# Reading a nanobody interface on a winged helix-turn-helix regulator

The surface this nanobody covers combines two helical patches, a stretch of strand and the loops beside them, with nonpolar side chains set among several acidic ones. It belongs to the target, a bacterial winged helix-turn-helix transcriptional regulator.

Target sequence: MPDGPPTWHFLSNHAHVLISIAVDPDLTVRELAQHIGITERAVIRIIGELDEGGFLERTREGRRNHYEVHLDRPLRHPVEAHCTVGDLVQMHLKEEMAGQEG

Starting nanobody (VHH, 125 residues): QVQLVESGGGSVQAGGSLRLSCAASGNSYSRLAMGWFRQGPGKEREGVASINTAGGKTYYTDSVKGRFTISQDNAKNTIYLQMNSLKPEDTAMYFCAGASSITRRYLDPDKFDYWGRGTQVTVSS

Numbering is sequential along each chain, without an antibody scheme. Target residues are labelled as such, and all others belong to the binder. At the start, CDR1 lies against target L71, D72 and the helix around G86, CDR2 meets target A22 to D24, and CDR3 runs along target H66 to L71.

All structures and outcomes here come from computation, and none from measurement. Each round mutates the best design so far, called the reference, and is compared with it.

## Round 1: G55L/I102A

Does G55L/I102A improve binding to the target?

Prediction: No, it makes binding far worse.

In the reference, I102 in CDR3 rests against target A22, P25 and L71 and pairs its backbone with target V69, while G55 only grazes target V23. The variant cannot be placed reliably. Alanine plausibly leaves a nonpolar gap, though the added leucine may also interfere.

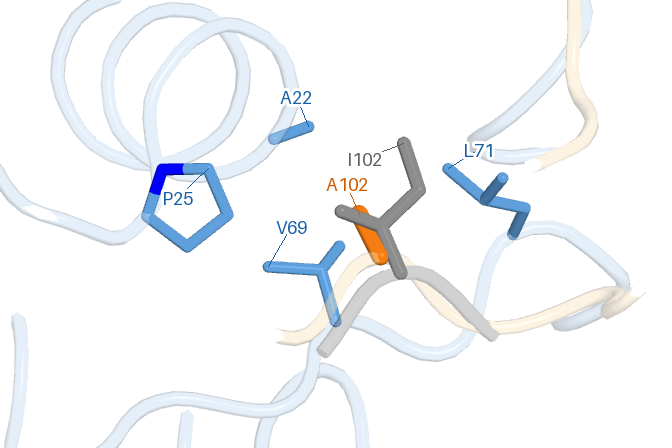
I102A beside target A22, P25, V69 and L71, with the old side chain gray, the new one orange and target residues blue. Here and below, any dashes link polar atoms that lie close in one sampled model; the description keeps to bonds found in a majority of the models.

## Round 2: Y29Q/S101R

Briefly, what does Y29Q/S101R do to binding?

Prediction: It impairs it severely.

Y29 lies against target L71, D72 and G86, and S101 hydrogen-bonds to target E68 and H70. No dependable bound structure emerges after the mutations. Arginine may be too long for the serine's place despite the nearby acid, but its effect cannot be separated from the glutamine's.

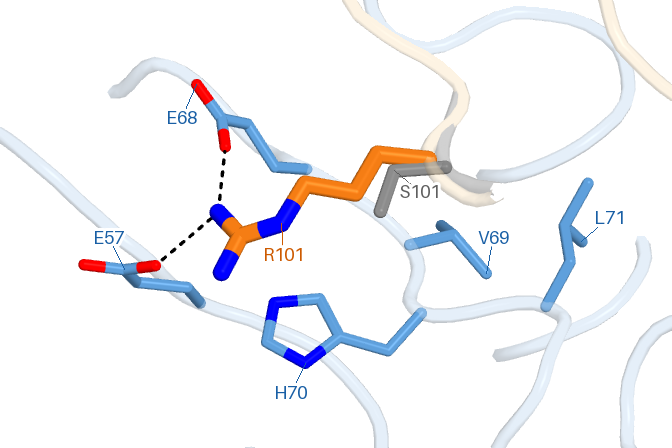
S101R with target E68, V69, H70 and L71.

## Round 3: S28T/Y29N

Does binding get worse or better with S28T/Y29N?

Prediction: Better, most likely. This variant becomes the reference.

In CDR1, N29 keeps the tyrosine's packing against target L71 and G86 and adds hydrogen bonds to target D72, T84, Q90 and the L71 backbone. T28 retains a backbone hydrogen bond to target Q90 but gives up the serine's other bonds to target D87 and Q90. S100 also stops packing against target D72. A compact amide that both donates and accepts hydrogen bonds seems to suit this polar spot, although neither mutation is tested alone.

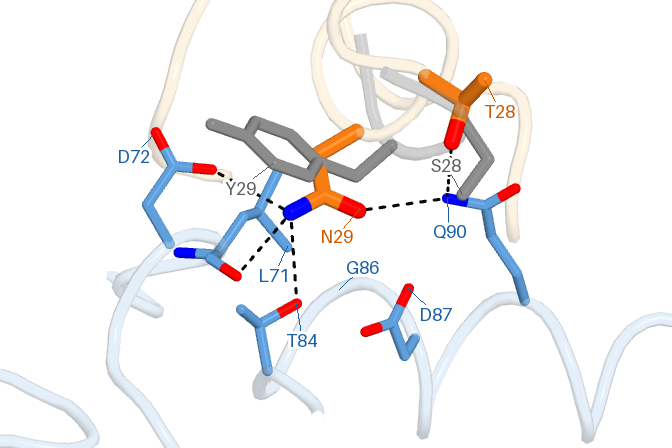
S28T and Y29N among target L71, D72, T84, G86, D87 and Q90.

## Round 4: N52D/I102Y

With N52D/I102Y, would the binder hold the target more firmly?

Prediction: No, much less firmly.

N52 in CDR2 hydrogen-bonds to the backbone of target A22 and V23, next to the patch that I102 occupies. The variant's position on the target is uncertain. Aspartate lacks asparagine's side-chain donor, and tyrosine may overfill the patch, so either could be responsible.

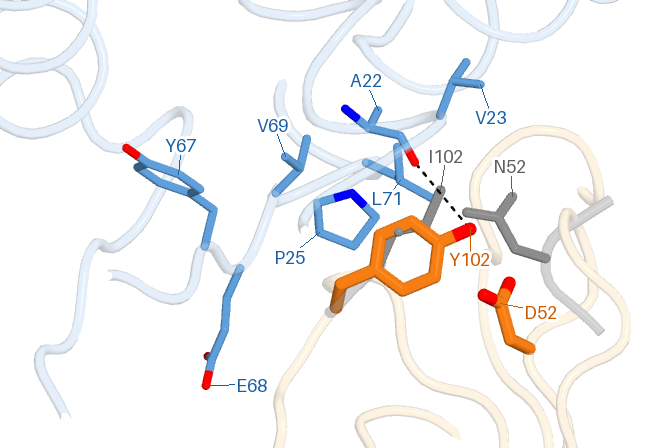
N52D and I102Y near target A22, V23, P25, V69 and L71.

## Round 5: K57R/R104A

Would you expect K57R/R104A to destabilise the complex?

Prediction: No, stability likely stays about the same. The reference is unchanged.

R57 keeps the lysine's salt bridge to target D24. A104 only brushes the target, losing the arginine's salt bridge to target D26 and its packing against target H66, but also removing a positive charge near target R64. These effects may offset each other.

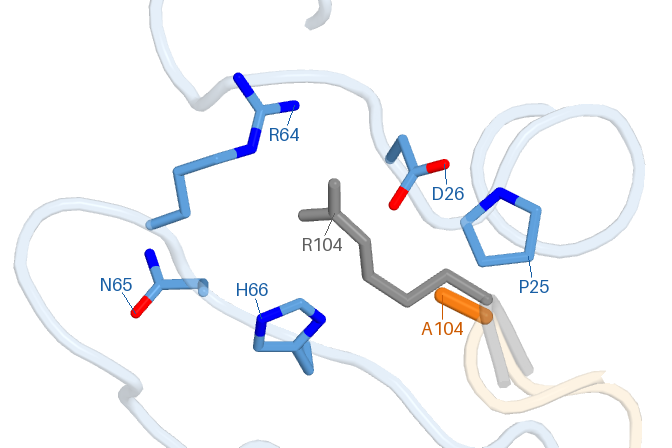
R104A beside target P25, D26, R64 and H66.

## Round 6: I102Y/Y106R

Is binding preserved in the I102Y/Y106R variant?

Prediction: No, it is greatly reduced.

Y106 has no consistent target contact in this reference, whereas I102 sits against target A22, P25 and L71. As in round 4, a variant carrying Y102 yields no trustworthy arrangement. That casts suspicion on the bulky ring, though a second mutation accompanies it both times.

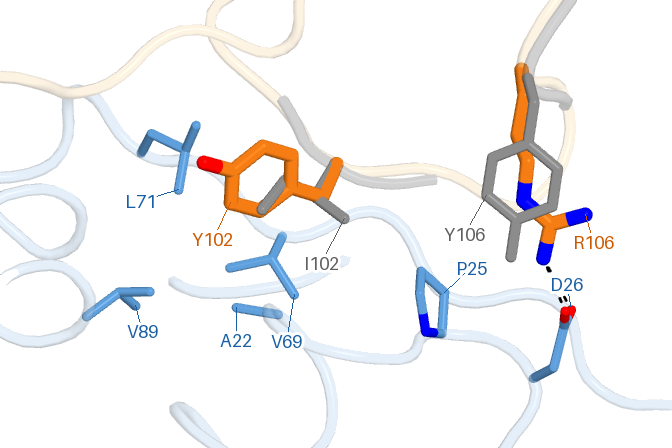
I102Y and Y106R with target A22, P25, D26, V69 and L71.

## Round 7: N52V/S100H

Does N52V/S100H improve binding to the target?

Prediction: No, binding becomes far worse.

V52 touches target P25, but its nonpolar side chain cannot replace the asparagine's hydrogen bonds to the backbone of target A22 and V23. H100 keeps the serine's backbone pairing with target L71. Elsewhere, A54 gains contact with target L93, and K57 and Y59 with target D26. The lost hydrogen bonds or the histidine's bulk may outweigh these additions.

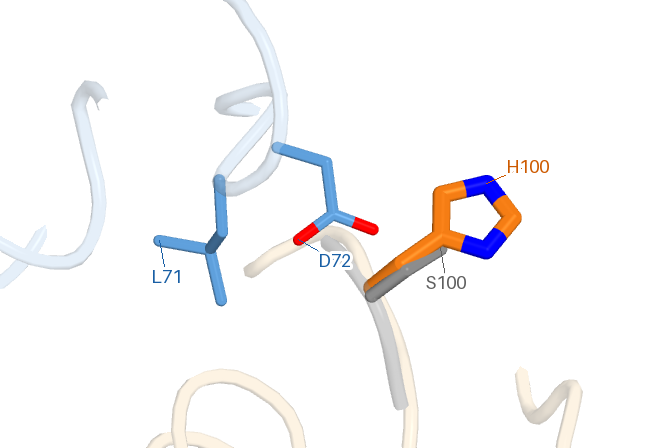
S100H next to target L71 and D72.

## Round 8: T103L

In short, how does T103L affect binding?

Prediction: It weakens it greatly.

Both threonine and leucine lie against target E68, so the local contact explains little. Further away, N52 loses its bond to the target V23 backbone and R105 its salt bridge to target E61. A larger side chain without a hydroxyl may shift how CDR3 sits against the strand.

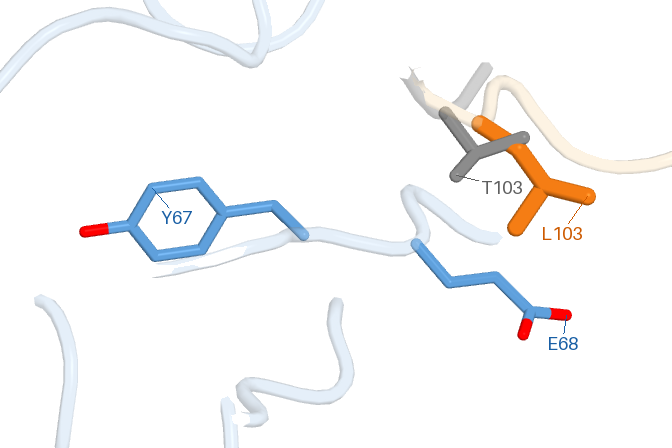
T103L alongside target Y67 and E68.

## Round 9: S100G/T103V

Is binding better or worse with S100G/T103V?

Prediction: Far worse, most likely.

S100 pairs its backbone with target L71, and T103 leans on target E68. The variant's contacts are too uncertain to read. Glycine may loosen the loop, and valine, like leucine in round 8, removes the threonine hydroxyl, but their shares of the loss are unknown.

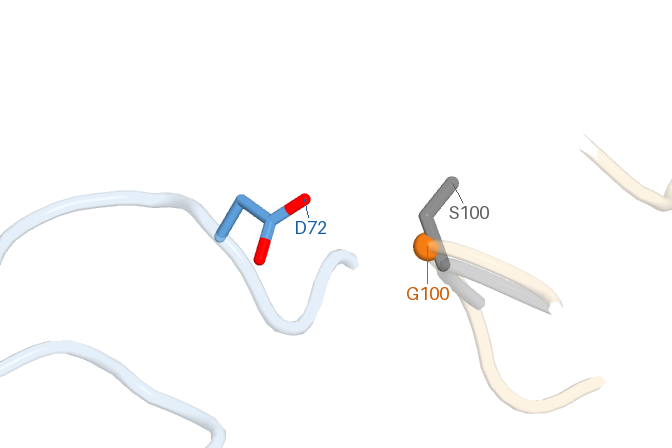
S100G near target D72.

## Round 10: A54Y/Y106R

Would A54Y/Y106R give the binder a firmer grip?

Prediction: No, a much looser one.

The small A54 in CDR2 sits against target V23, while Y106 lacks a steady partner. No convincing complex is obtained for the variant. Tyrosine may crowd the target helix, although Y106R, also present in round 6, could contribute.

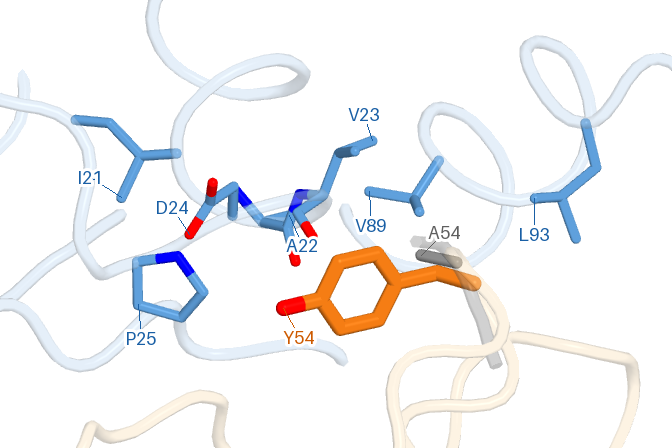
A54Y, with the variant laid onto the earlier design's pose, near target A22, V23, D24 and L93.

## Round 11: L32Y/T53S

Is L32Y/T53S likely to destabilise the complex?

Prediction: Yes, and severely.

L32 in CDR1 nestles among target L71, G86, V89 and Q90, whereas T53 just reaches target L93. The variant has no well-defined placement. Fitting a larger, more polar ring into the leucine's space seems the likelier problem, but this pair does not isolate it.

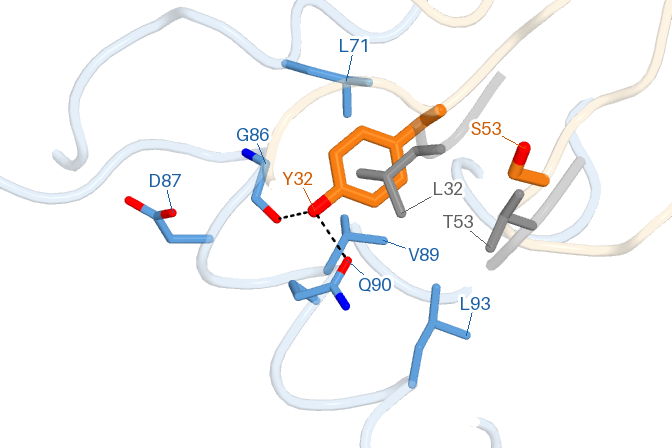
L32Y and T53S with target L71, G86, V89, Q90 and L93.

## Round 12: S30V

Does the S30V variant preserve binding?

Prediction: Binding is preserved and improved. S30V joins S28T/Y29N in the reference.

Neither serine nor valine makes a lasting target contact from this CDR1 position. Elsewhere, R104 gains a salt bridge to target E61 and N52 loses its bond to the target V23 backbone. The contacts do not clearly explain the gain, and an effect on loop shape is only a possibility.

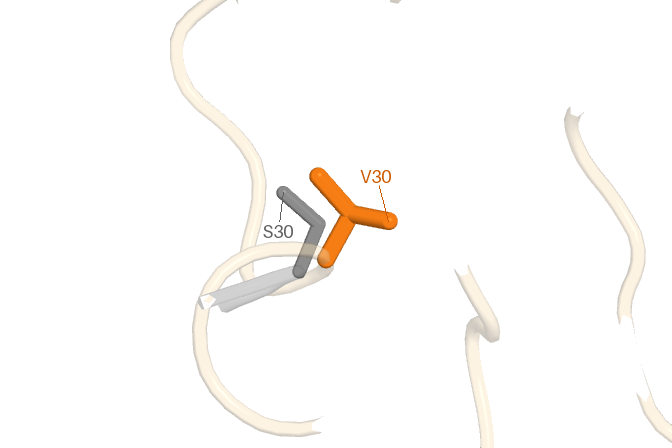
S30V, with no target residue close enough to be drawn.

## Round 13: Y106L

Does Y106L strengthen binding to the target?

Prediction: No, it is roughly neutral. The reference keeps Y106.

In the current reference, Y106 hydrogen-bonds to target D26, which leucine cannot do. The R104 bridge to target E61 and the R105 contact with target H66 also disappear, while T28 gains a backbone hydrogen bond to target Q90 and K57 packs against target D24. The tyrosine's bond appears dispensable.

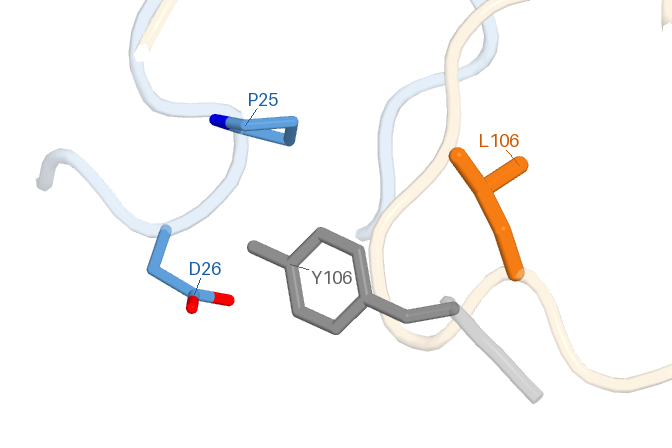
Y106L beside target P25 and D26.

## Round 14: T53S/R104E

Briefly, what is the effect of T53S/R104E on binding?

Prediction: Little or none. Neither mutation is carried forward.

S53 skims target L93 just as threonine does, which points further toward L32Y as the trouble in round 11. E104 loses the arginine's salt bridges to target D26 and E61, but stays against target H66 and adds a hydrogen bond to it. That bond, with relief of the repulsion from target R64, may compensate.

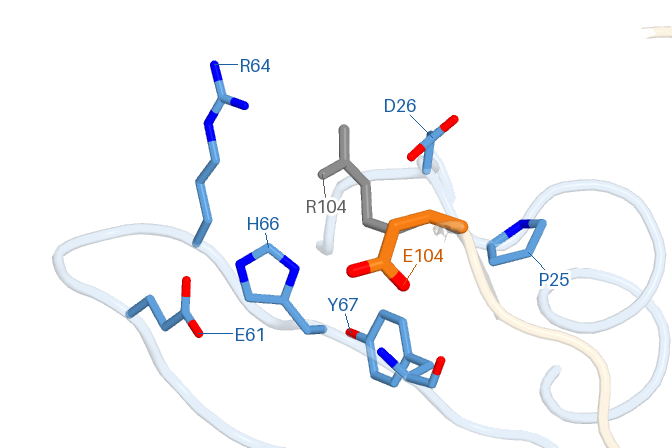
R104E among target D26, E61, R64 and H66.

## Round 15: I102V

Would the binder hold on more firmly with I102V?

Prediction: No, less firmly.

Valine retains the packing against target A22 and L71 and the backbone pairing with target V69, while R104 loses its bridge to target E61. With one carbon fewer, valine probably fills the patch less well. Together with the alanine and tyrosine variants, this suggests a narrow size preference.

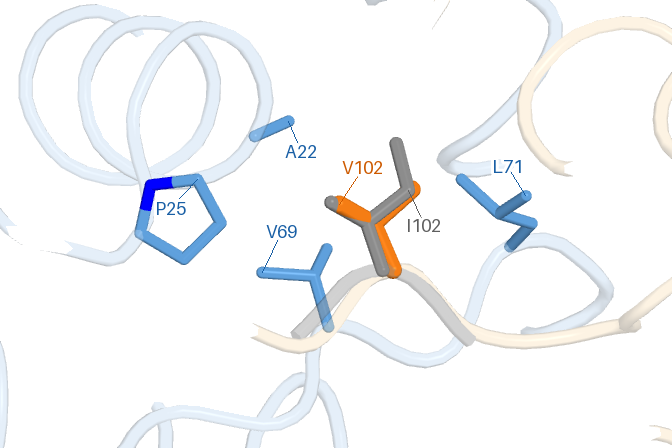
I102V against target A22, P25, V69 and L71.

## Round 16: N29H/S101L

Should we expect N29H/S101L to destabilise the complex?

Prediction: Yes, it is likely to be far less stable.

H29 keeps a hydrogen bond to target D72 but loses those to target T84, Q90 and the L71 backbone. L101 rests on target H70 and gives up the serine's bond to target E68. Y106 also loses its bond to target D26, though T28, T103 and R104 gain hydrogen bonds. Both mutations replace small polar groups with bulkier ones, and either could account for the decline.

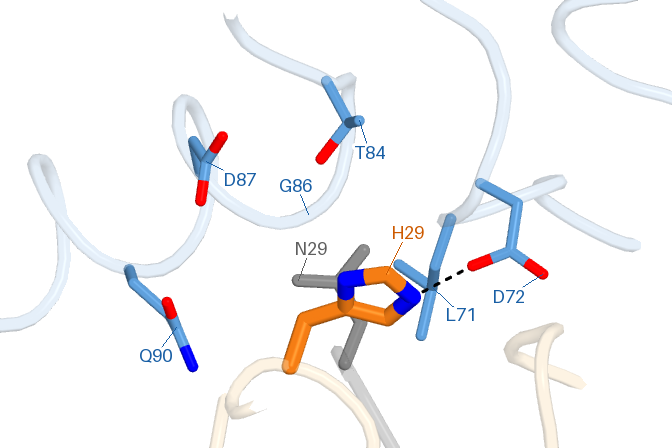
N29H among target L71, D72, T84, G86 and Q90.

## Round 17: A33Y/R104D

Is binding preserved with A33Y/R104D?

Prediction: Preserved and improved. This variant becomes the reference.

Position 33 has no regular target contact before or after. D104 trades the arginine's salt bridges for a hydrogen bond to target H66 and lies against target P25 and H66. It removes the repulsion from target R64 but brings a like charge near target D26. I102 gains contact with target P25, while R105 loses its contact with target H66. The shorter side chain may help CDR3 settle, or Y33 may act indirectly, so the credit belongs to the pair.

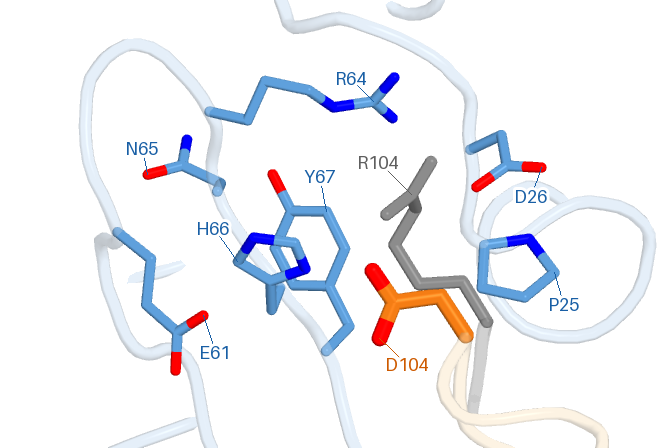
R104D among target P25, D26, E61, R64 and H66.

## What this target wants from a binder

The best design overall carries S28T/Y29N/S30V/A33Y/R104D. It is predicted to bind far better than the start, and its interface is modelled with confidence.

Final sequence: QVQLVESGGGSVQAGGSLRLSCAASGNTNVRLYMGWFRQGPGKEREGVASINTAGGKTYYTDSVKGRFTISQDNAKNTIYLQMNSLKPEDTAMYFCAGASSITDRYLDPDKFDYWGRGTQVTVSS

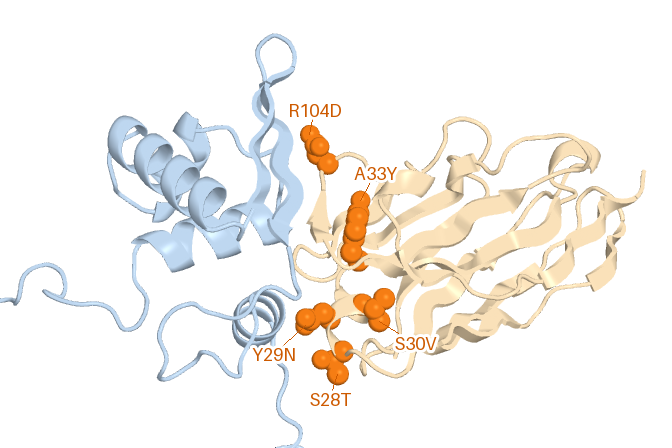
The whole final complex, with the target pale blue, the binder pale orange and the side chains that differ from the start as orange spheres.

The predictions favor a closely fitted nonpolar centre, with I102 against target A22, P25 and L71, L32 against target L71 and V89, and a small A54 beside target V23. The evidence is most direct for isoleucine at 102, where even valine falls short. Every variant with tyrosine at one of these positions fares badly, though always alongside another mutation.

Around that centre, they favor compact polar side chains: N29 for target D72, T84 and Q90, N52 for the target A22 backbone, and S101 and T103 beside target E68. The backbones of S100 and I102 pair with target L71 and V69. Added bulk or lost hydrogen-bonding groups along this part of CDR3 look best avoided.

K57, R105 and K111 supply positive partners for target D24, E61 and E68, although no round tests removing those charges. Position 104 accepts varied chemistry, and position 106 tolerates leucine. The predictions favor exploring such permissive sites, and non-contacting ones such as position 30, while leaving the centre intact.